# Substitutions in a minibinder against an Rrf2 family regulator

The target is a bacterial Rrf2 family transcriptional regulator.

Target sequence: MFFLIIYVTLTVTINKIMSASTKLSTSVKALCYLATDSKPKNSTDIAKVTGINASKLRKLLSMLGKSGIVKSDSGMLGGFSLARKPSEIHLQEIYCAIEDRKAFYLNVNDDNLKENSSSKKINYFFLDLFSDIQVEIEKKMTDITLQSIIDNIK

Starting binder sequence: MSEDLIELLSRVDHLLQKIQKEILIPILEKIKKAIEKMYEKFAKSDDPDNAEFKEEFKKMIELLEEFIDEIKKAMAAN

Here is the predicted structure of the unmutated complex.
């Protein structure tokens, strides 16, 4: 039971990181399009350029708006634009906005482990290890900016 | 809308996959090295109660080696 939880945590986390998130890819495409100039873009044009379903796009734009990554204006001249410069928008914050959680999440409980047992020591070892790794993943994703993504796809 | 822009944006998927793999490999190697240190501690122990833990750490190391190898092969194919 104890090691099974650790195996499952590792496998699920690795698979989540290895599988490309459609939400992340779609959001980055929309943001890259918004970055092409200062003109606000309507949701219809964003959907055409990105190939995103209009319903999914509205949801993504709402999440990105709540996180301060995009801004919207109402009315006939309205639309969506970046709220900050591409060099100030980090991959970590895009991910957190659309997934509503961190890229790597650890949930290991030791309530039923014996005091001073080898199992308890191993549990603390993995808790510390996964915490350190979570910090490292967040740092690496923070080091990547929307501007750097734009530069690398050119 | 420019066809050049649509082509440019189509590259985002590949770039994000590359970034993901570039982040993941060092992380998995760090995990493997940490588990190898724990395996060595239990391999030196004379306590027979630790035999199961030795075997489980060895299995984790082998799993991580397989994941790292698969990711590296996927990067080489791209």
């Amino acid at each position: 039971m104890f090691f099974l939880i650790i195996y499952v945590t590792l496998t699920v986390t690795i698979n989540k990181i290895m599988s490309a998130s459609t939400k992340l890819s779609t959001s980055v495409k929309a943001l890259c399009y918004l970055a092409t100039d200062s003109k606000p873009k309507n949701s219809t044009d964003i959907a055409k350029v990105t190939g995103i379903n209009a319903s999914k796009l509205r949801k993504l734009l709402s999440m990105l708006g709540k996180s301060g990554i995009v801004k919207s204006d109402s009315g006939m001249l309205g639309g969506f634009s970046l709220a900050r410069k591409p060099s100030e928008i980090h991959l970590q914050e895009i991910y957190c906005a659309i997934e509503d959680r961190k890229a790597f999440y650890l949930n290991v409980n030791d309530d039923n482990l014996k005091e001073n047992s080898s199992s308890k020591k191993i549990n603390y070892f993995f808790l510390d290890l996964f915490s350190d790794i979570q910090v490292e993943i967040e740092k690496k994703m923070t080091d990547i900016t929307l501007q750097s993504i734009i530069d690398n796809i050119k | 809308m420019s066809e050049d822009l649509i082509e440019l944006l189509s590259r985002v998927d590949h770039l994000l996959q590359k970034i993901q793999k570039e982040i993941l490999i060092p992380i998995l190697e760090k995990i493997k090295k940490a588990i190898e240190k724990m395996y060595e501690k239990f391999a030196k122990s004379d306590d027979p109660d630790n035999a199961e833990f030795k075997e489980e750490f060895k299995k984790m190391i082998e799993l991580l080696e397989e994941f790292i190898d698969e990711i590296k092969k996927a990067m080489a194919a791209n």

All structures here were computer-generated, and their binding effects were predicted rather than measured.

## 1. L15Y and Q17L

The predicted outcome for L15Y with Q17L was a wash against the parent (the best design so far, here the starting binder), and neither was kept. In the binder's first helix, Y15 preserved leucine's contacts with target I149, N152 and I153 and added a hydrogen bond to N152, to no evident benefit. Q17 had only grazed target A20, and L17 found no stable partner.

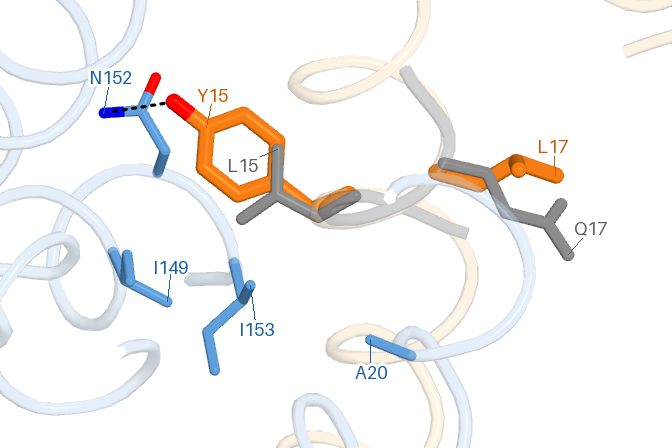
L15Y and Q17L near target A20, I149, N152 and I153, with old side chains in gray, new ones in orange and target residues in blue. Dashes in these pictures mark polar contacts in a single prediction; a bond that most other predictions lack is treated as absent in the text.

## 2. V12S and I35F

The binder with V12S and I35F was predicted to match the parent, which stayed in place. The small, polar S12 gave up target V28 and K29 but still touched I153, and binder D13 lost its hydrogen bond to target S25. Farther along the first helix, F35 added target L129 to the contacts with F125 and F126. These changes may have offset each other, or each may have mattered little.

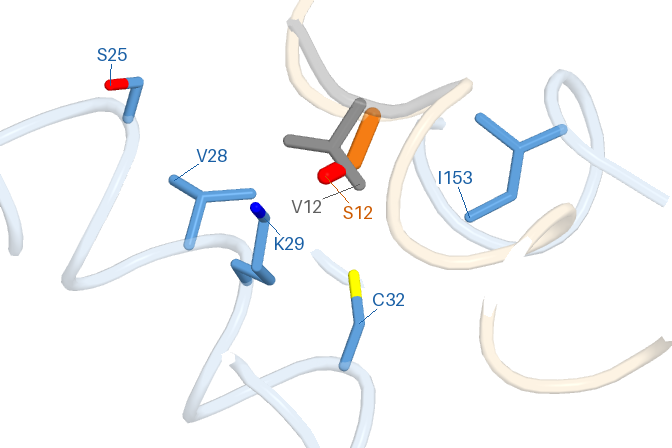
V12S beside target V28, K29 and I153.

## 3. L15V and I23L

As for L15V and I23L, the binder ended up with about the same predicted binding, and both were set aside. The shorter V15 no longer reached target I149 but held N152 and I153. L23 lay against target K140, as isoleucine had. Both first-helix positions seemed to accept modest changes in hydrophobic shape.

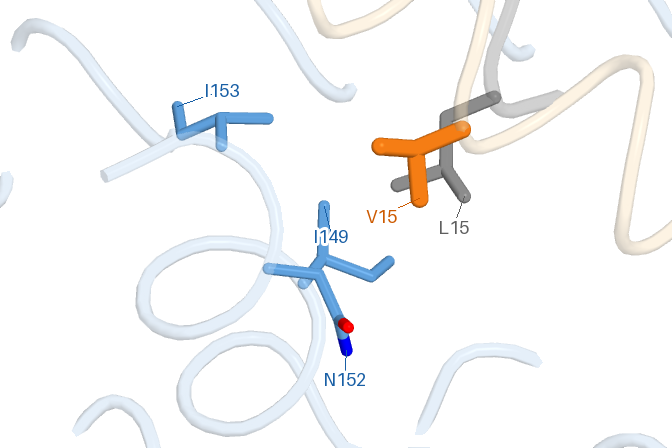
L15V beside target I149, N152 and I153.

## 4. L16Y and A34K

L16Y with A34K seemed to hurt predicted binding, and the pair was dropped. L16 had rested against target L24, S25 and V28; tyrosine left V28 and reached S21 and L91, while nearby binder I19 lost target I144. K34 kept target F125 and L129 and formed a salt bridge with D132. A bulky ring disturbing the fit, or a charge beside hydrophobic residues, could have outweighed that bridge.

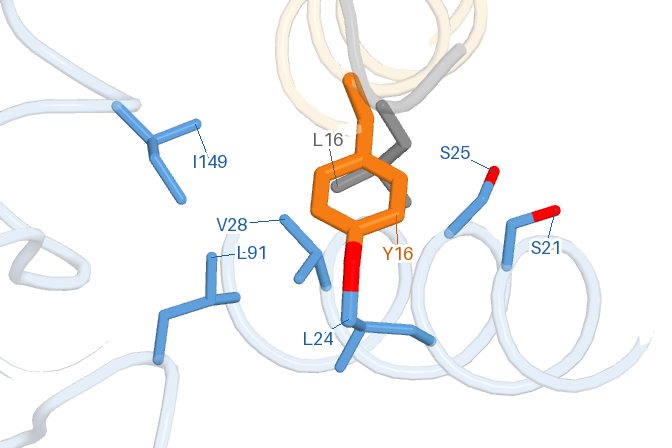
L16Y among target S21, L24, S25, V28 and L91.

## 5. V12F and I35L

Relative to the parent, V12F with I35L brought a large predicted loss and was rejected. F12 added target C32 and I149 to valine's contacts, but its binder neighbors gave ground: L9 lost target C32, R11 its packing against I153, and D13 its hydrogen bond to S25. L35 kept target F125 and F126. Crowding by the ring at position 12 was the likelier explanation.

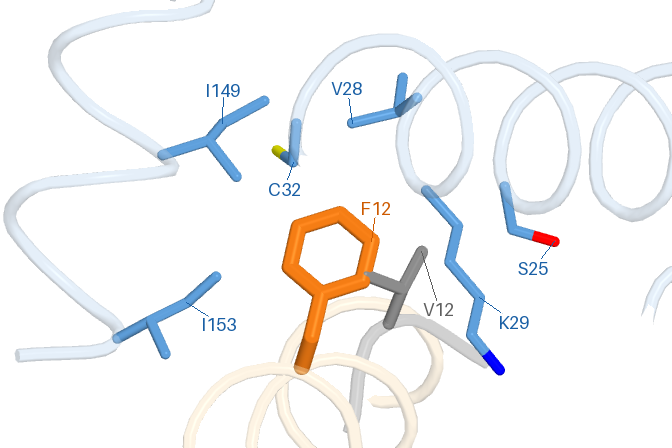
V12F among target V28, K29, C32, I149 and I153.

## 6. V12F and E56I

The binder with V12F and E56I fell far below the parent in predicted binding and was discarded. This time F12 touched only target V28 and K29, losing I153. In the second helix, I56 lay against target F2 and F3 without glutamate's hydrogen bonding to Y7. Two large losses sharing V12F suggested that phenylalanine was too big there, although it was never tested alone.

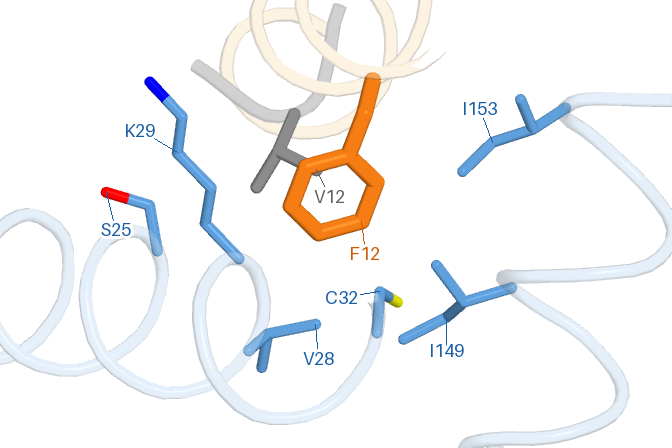
V12F near target V28, K29 and I153.

## 7. F42Y and E56G

With F42Y and E56G, the binder was expected to bind about as well as before, so the parent remained. Y42, late in the first helix, kept phenylalanine's contacts with target S118 and I122. G56 lost the hydrogen bonding to target Y7 and only brushed F3. That bonding therefore looked dispensable, which strengthened the suspicion of V12F in design 6.

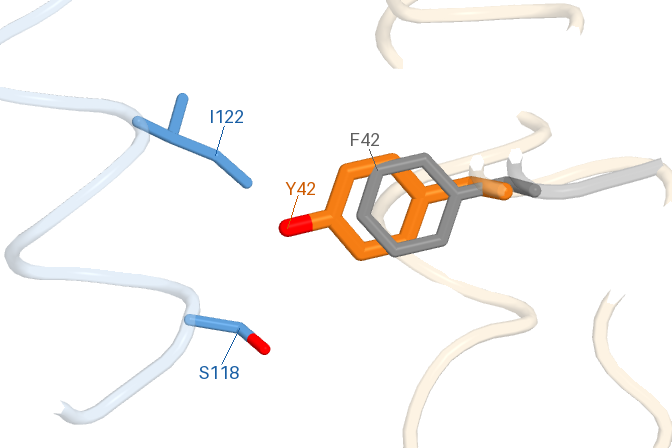
F42Y beside target S118 and I122.

## 8. L15W and A34W

L15W with A34W appeared to weaken predicted binding and was not retained. W15 reached target L91 and I144 but left I153, and binder L16 lost target V28. W34 added target F126, just as binder I35 lost it. The large rings seemed to displace existing packing, though their separate effects could not be told apart.

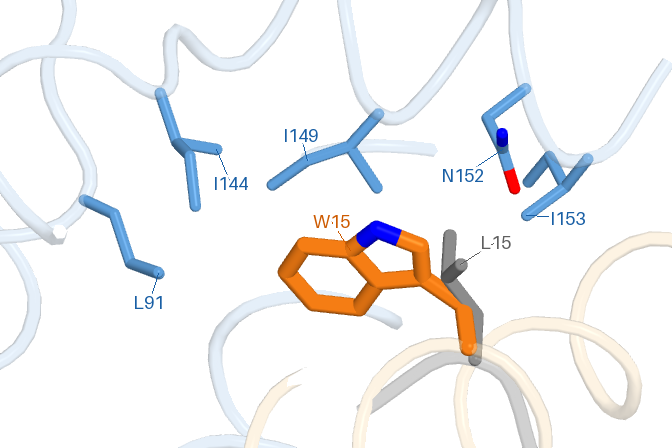
L15W among target L91, I144, I149, N152 and I153.

## 9. Q20M and I31L

The predicted outcome for Q20M with I31L was a gain, and this design became the parent. Midway along the first helix, Q20 had only skimmed target residues I17 to A20, whereas M20 settled against I17 and M141. L31 touched target L129 in place of I133, and binder I23 also reached target M141. A flexible, nonpolar methionine plausibly suited its hydrophobic surroundings better than glutamine, but I31L may have contributed too.

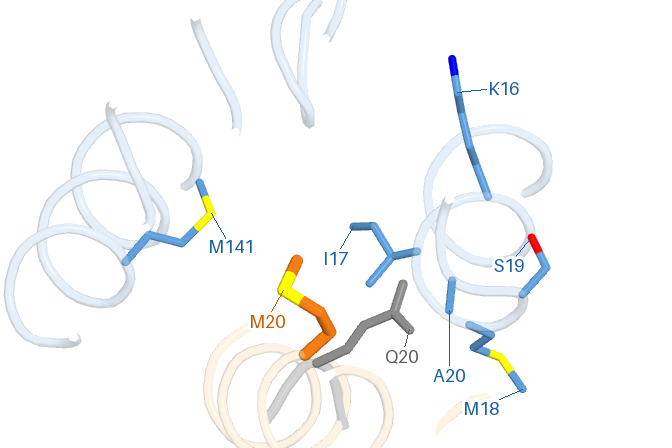
Q20M near target I17, M18, S19, A20 and M141.

## 10. E56D and L64H

The binder with E56D and L64H was predicted to underperform the new parent, and both substitutions were dropped. D56 exchanged contact with target F3 for a hydrogen bond to the backbone of target M1. Also in the second helix, L64 had been marginally near target I14, while H64 touched and hydrogen-bonded to Y7. Binder L24 lost target I17. The new bonds may not have repaid the cost of shielding polar groups from water.

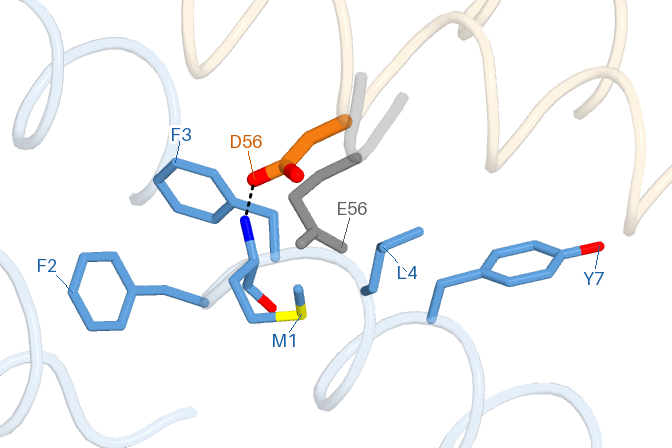
E56D near target M1, F3 and Y7.

## 11. V12L and L63Y

As for V12L and L63Y, the binder ended up with weaker predicted binding, leaving the parent unchanged. L12 added target C32, while binder L9, R11 and L16 lost packing against target C32, I153 and L24, respectively. Y63, in the second helix, turned a glancing contact into a hydrogen bond with target T11. Its effect was not isolated, but the disturbance around position 12 resembled that seen with phenylalanine and again suggested limited room.

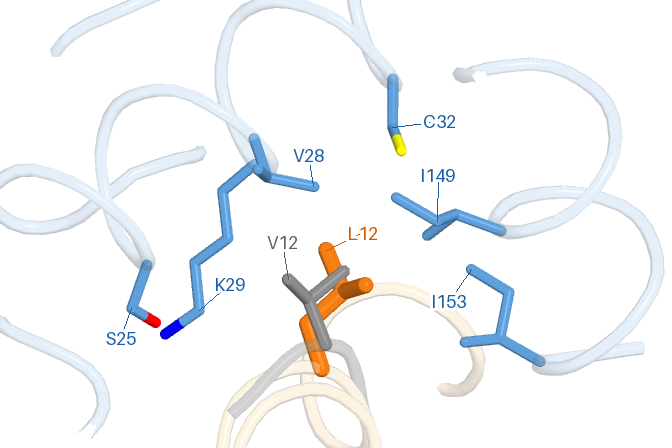
V12L among target V28, K29, C32 and I153.

## 12. K30H and E70M

K30H with E70M seemed not to matter for predicted binding, and neither was carried forward. H30 replaced lysine's salt bridge to target E136 with a hydrogen bond and also touched I133. Near the end of the second helix, M70 met target M18, where glutamate had lacked a lasting contact. The salt bridge appeared replaceable, at least alongside this added packing.

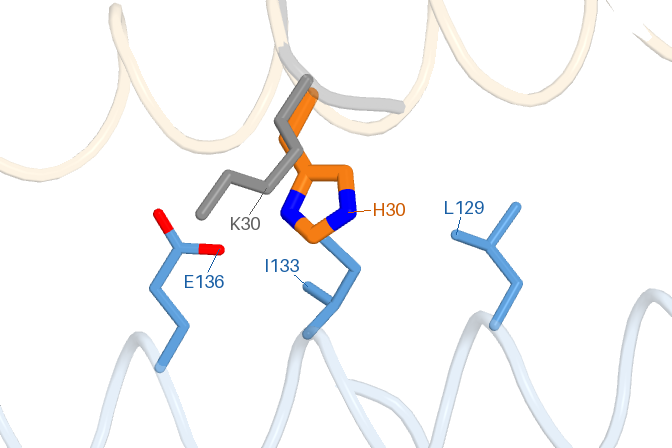
K30H near target L129, I133 and E136.

## 13. R11W and F53Q

Measured against the parent, the prediction for R11W with F53Q was a loss, and the pair was rejected. W11 stayed against target I153 but lacked arginine's hydrogen bond to its backbone. In the second helix, Q53 kept target F3 and I122 but lost S118 and S119. Either the missing bond or the removal of a broad aromatic surface could have been responsible.

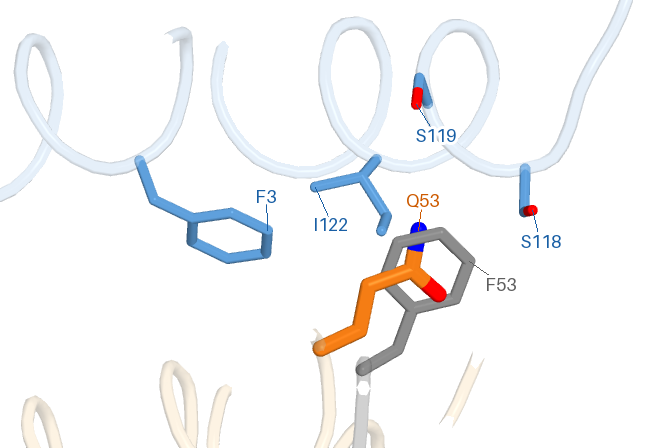
F53Q among target F3, S118, S119 and I122.

## 14. I23R and F53D

The binder with I23R and F53D was predicted to bind far more weakly than the parent and was discarded. R23 made a salt bridge with target D143 and a hydrogen bond to the K140 backbone, and traded M141 for I144. D53 lost the same target serines as Q53 had, and put a charge beside hydrophobic F3 and I122. Both polar replacements pointed to a preference for phenylalanine at 53, although R23 may have deepened this loss.

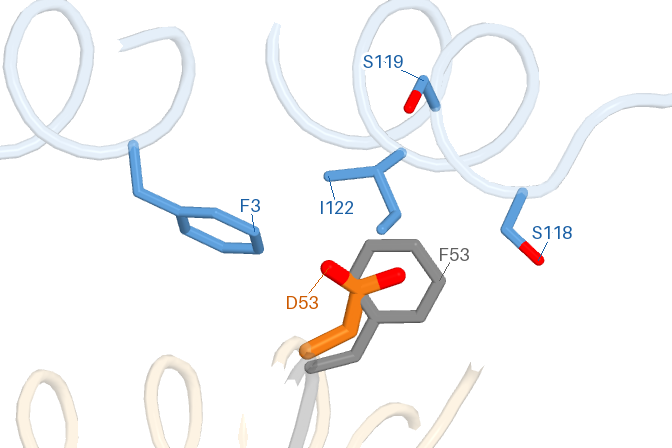
F53D among target F3, S118, S119 and I122.

## 15. L9V and Q17E

With L9V and Q17E, modelled binding ended up about where it had been, and the parent was retained. Early in the first helix, V9 kept target V49 and exchanged C32 for K29. E17, like L17 earlier, made no persistent contact. Losing the contact between binder position 9 and target C32 thus seemed insufficient to explain the earlier losses with larger residues at 12.

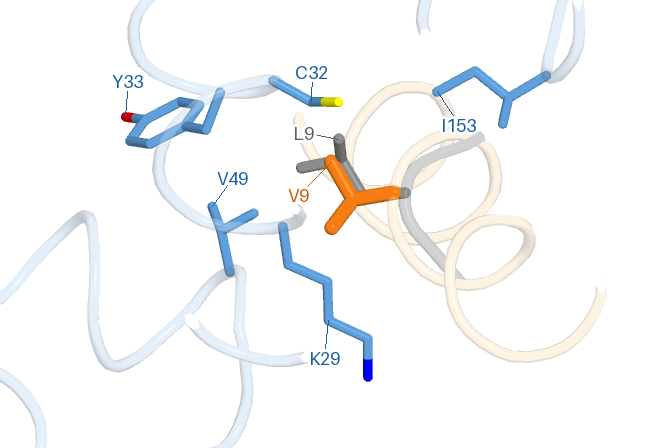
L9V near target K29, C32 and V49.

## 16. L15V and F67W

L15V with F67W made no apparent difference to predicted binding, so neither was adopted. V15 again gave up target I149. In the second helix, W67 kept target T11 and I14 and extended to L10. This site seemed to have room for a larger ring without clearly rewarding it.

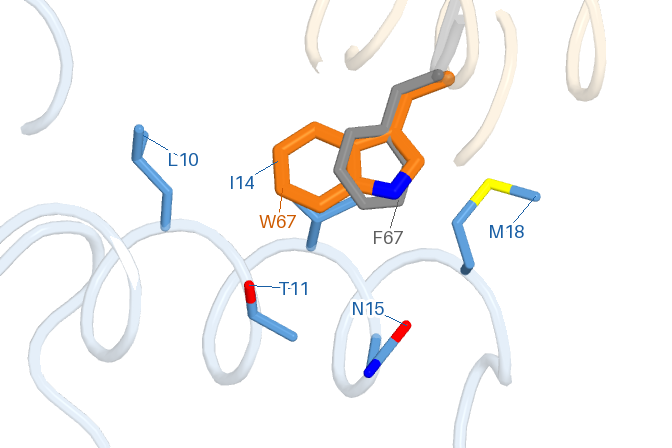
F67W beside target L10, T11 and I14.

## 17. M60L and F67E

The computed outcome for M60L with F67E was a wash, and the parent stood. In the second helix, L60 reproduced methionine's contacts with target F3, I6, Y7 and F126, as might be expected of a similarly sized hydrophobic residue. E67 lost target T11 but still touched I14. Either position 67 tolerated a charge, or a benefit from L60 masked its cost.

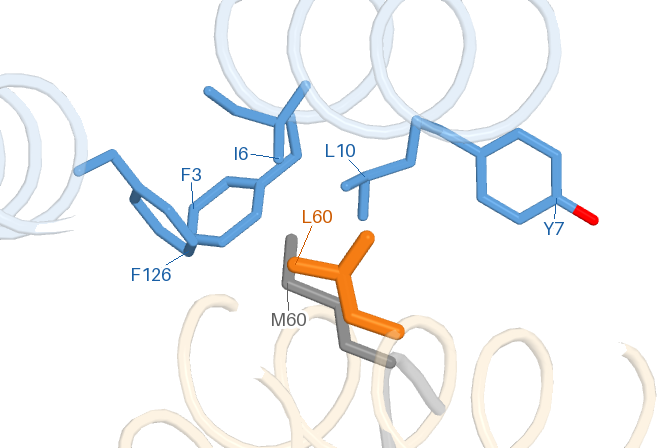
M60L among target F3, I6, Y7 and F126.

## 18. F42Y and M60L

The binder with F42Y and M60L was predicted to outbind the parent, and both substitutions were kept. Y42 touched target I122, as F42 had, and L60 again preserved methionine's partners. Elsewhere, binder I23 gained target I137 and F67 gained N15, while K59 lost Y7. These contacts did not clearly explain the gain. Each substitution had appeared in a neutral design with a different companion, so neither could be credited alone.

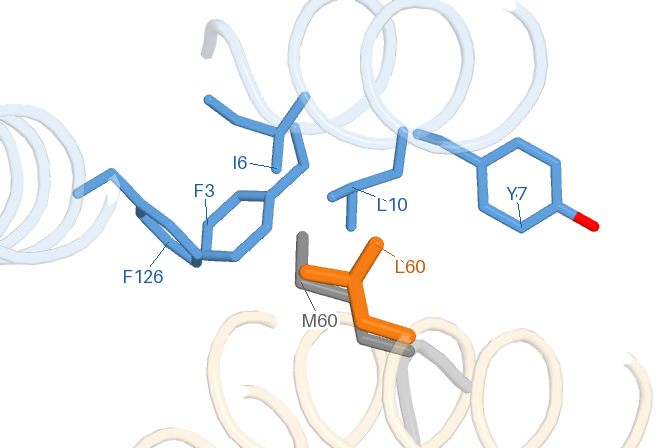
M60L against target F3, I6, Y7 and F126.

## The final design and what the target favors

Design 18 was the best overall, carrying Q20M, I31L, F42Y and M60L. Its predicted binding was far better than that of the starting binder, and its interface was modelled with confidence.

Final binder sequence: MSEDLIELLSRVDHLLQKIMKEILIPILEKLKKAIEKMYEKYAKSDDPDNAEFKEEFKKLIELLEEFIDEIKKAMAAN

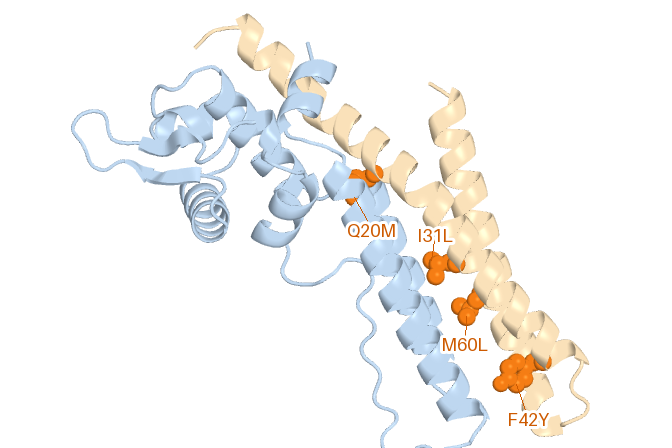
The whole final complex, with the target in pale blue, the binder in pale orange and the side chains that differ from the start as orange spheres.

The predictions favored a long, largely hydrophobic interface with closely fitted side chains. In the first helix, binder V12, L15 and L16 covered the target surface around V28 and I153. M20, I23 and L24 met target I17, M18 and M141, while I27, L31, A34 and I35 followed the target helix from I137 back to F125. In the second helix, F53, F57 and L60 gathered around target F3, I122 and F126. Several of these positions, including 24, 27 and 57, were never varied, so their importance was inferred from contacts alone.

Because substitutions came in pairs, individual preferences remained inferences. The predictions favored a small residue at binder position 12, leucine at 16, alanine at 34 and phenylalanine at 53, together with the pairs M20/L31 and Y42/L60. Positions 17 and 67 looked permissive, and 15 accepted valine or tyrosine. The polar contacts of R11 with the target I153 backbone and D13 with target K29 persisted in the final design.

The predictions weighed against leucine or phenylalanine at 12, polar replacements at 53, and the designs that added bulk at 16 or 34. New hydrogen bonds and salt bridges did not rescue designs that disturbed the packing. What this target appeared to favor was nonpolar side chains that filled the available space without displacing their neighbors.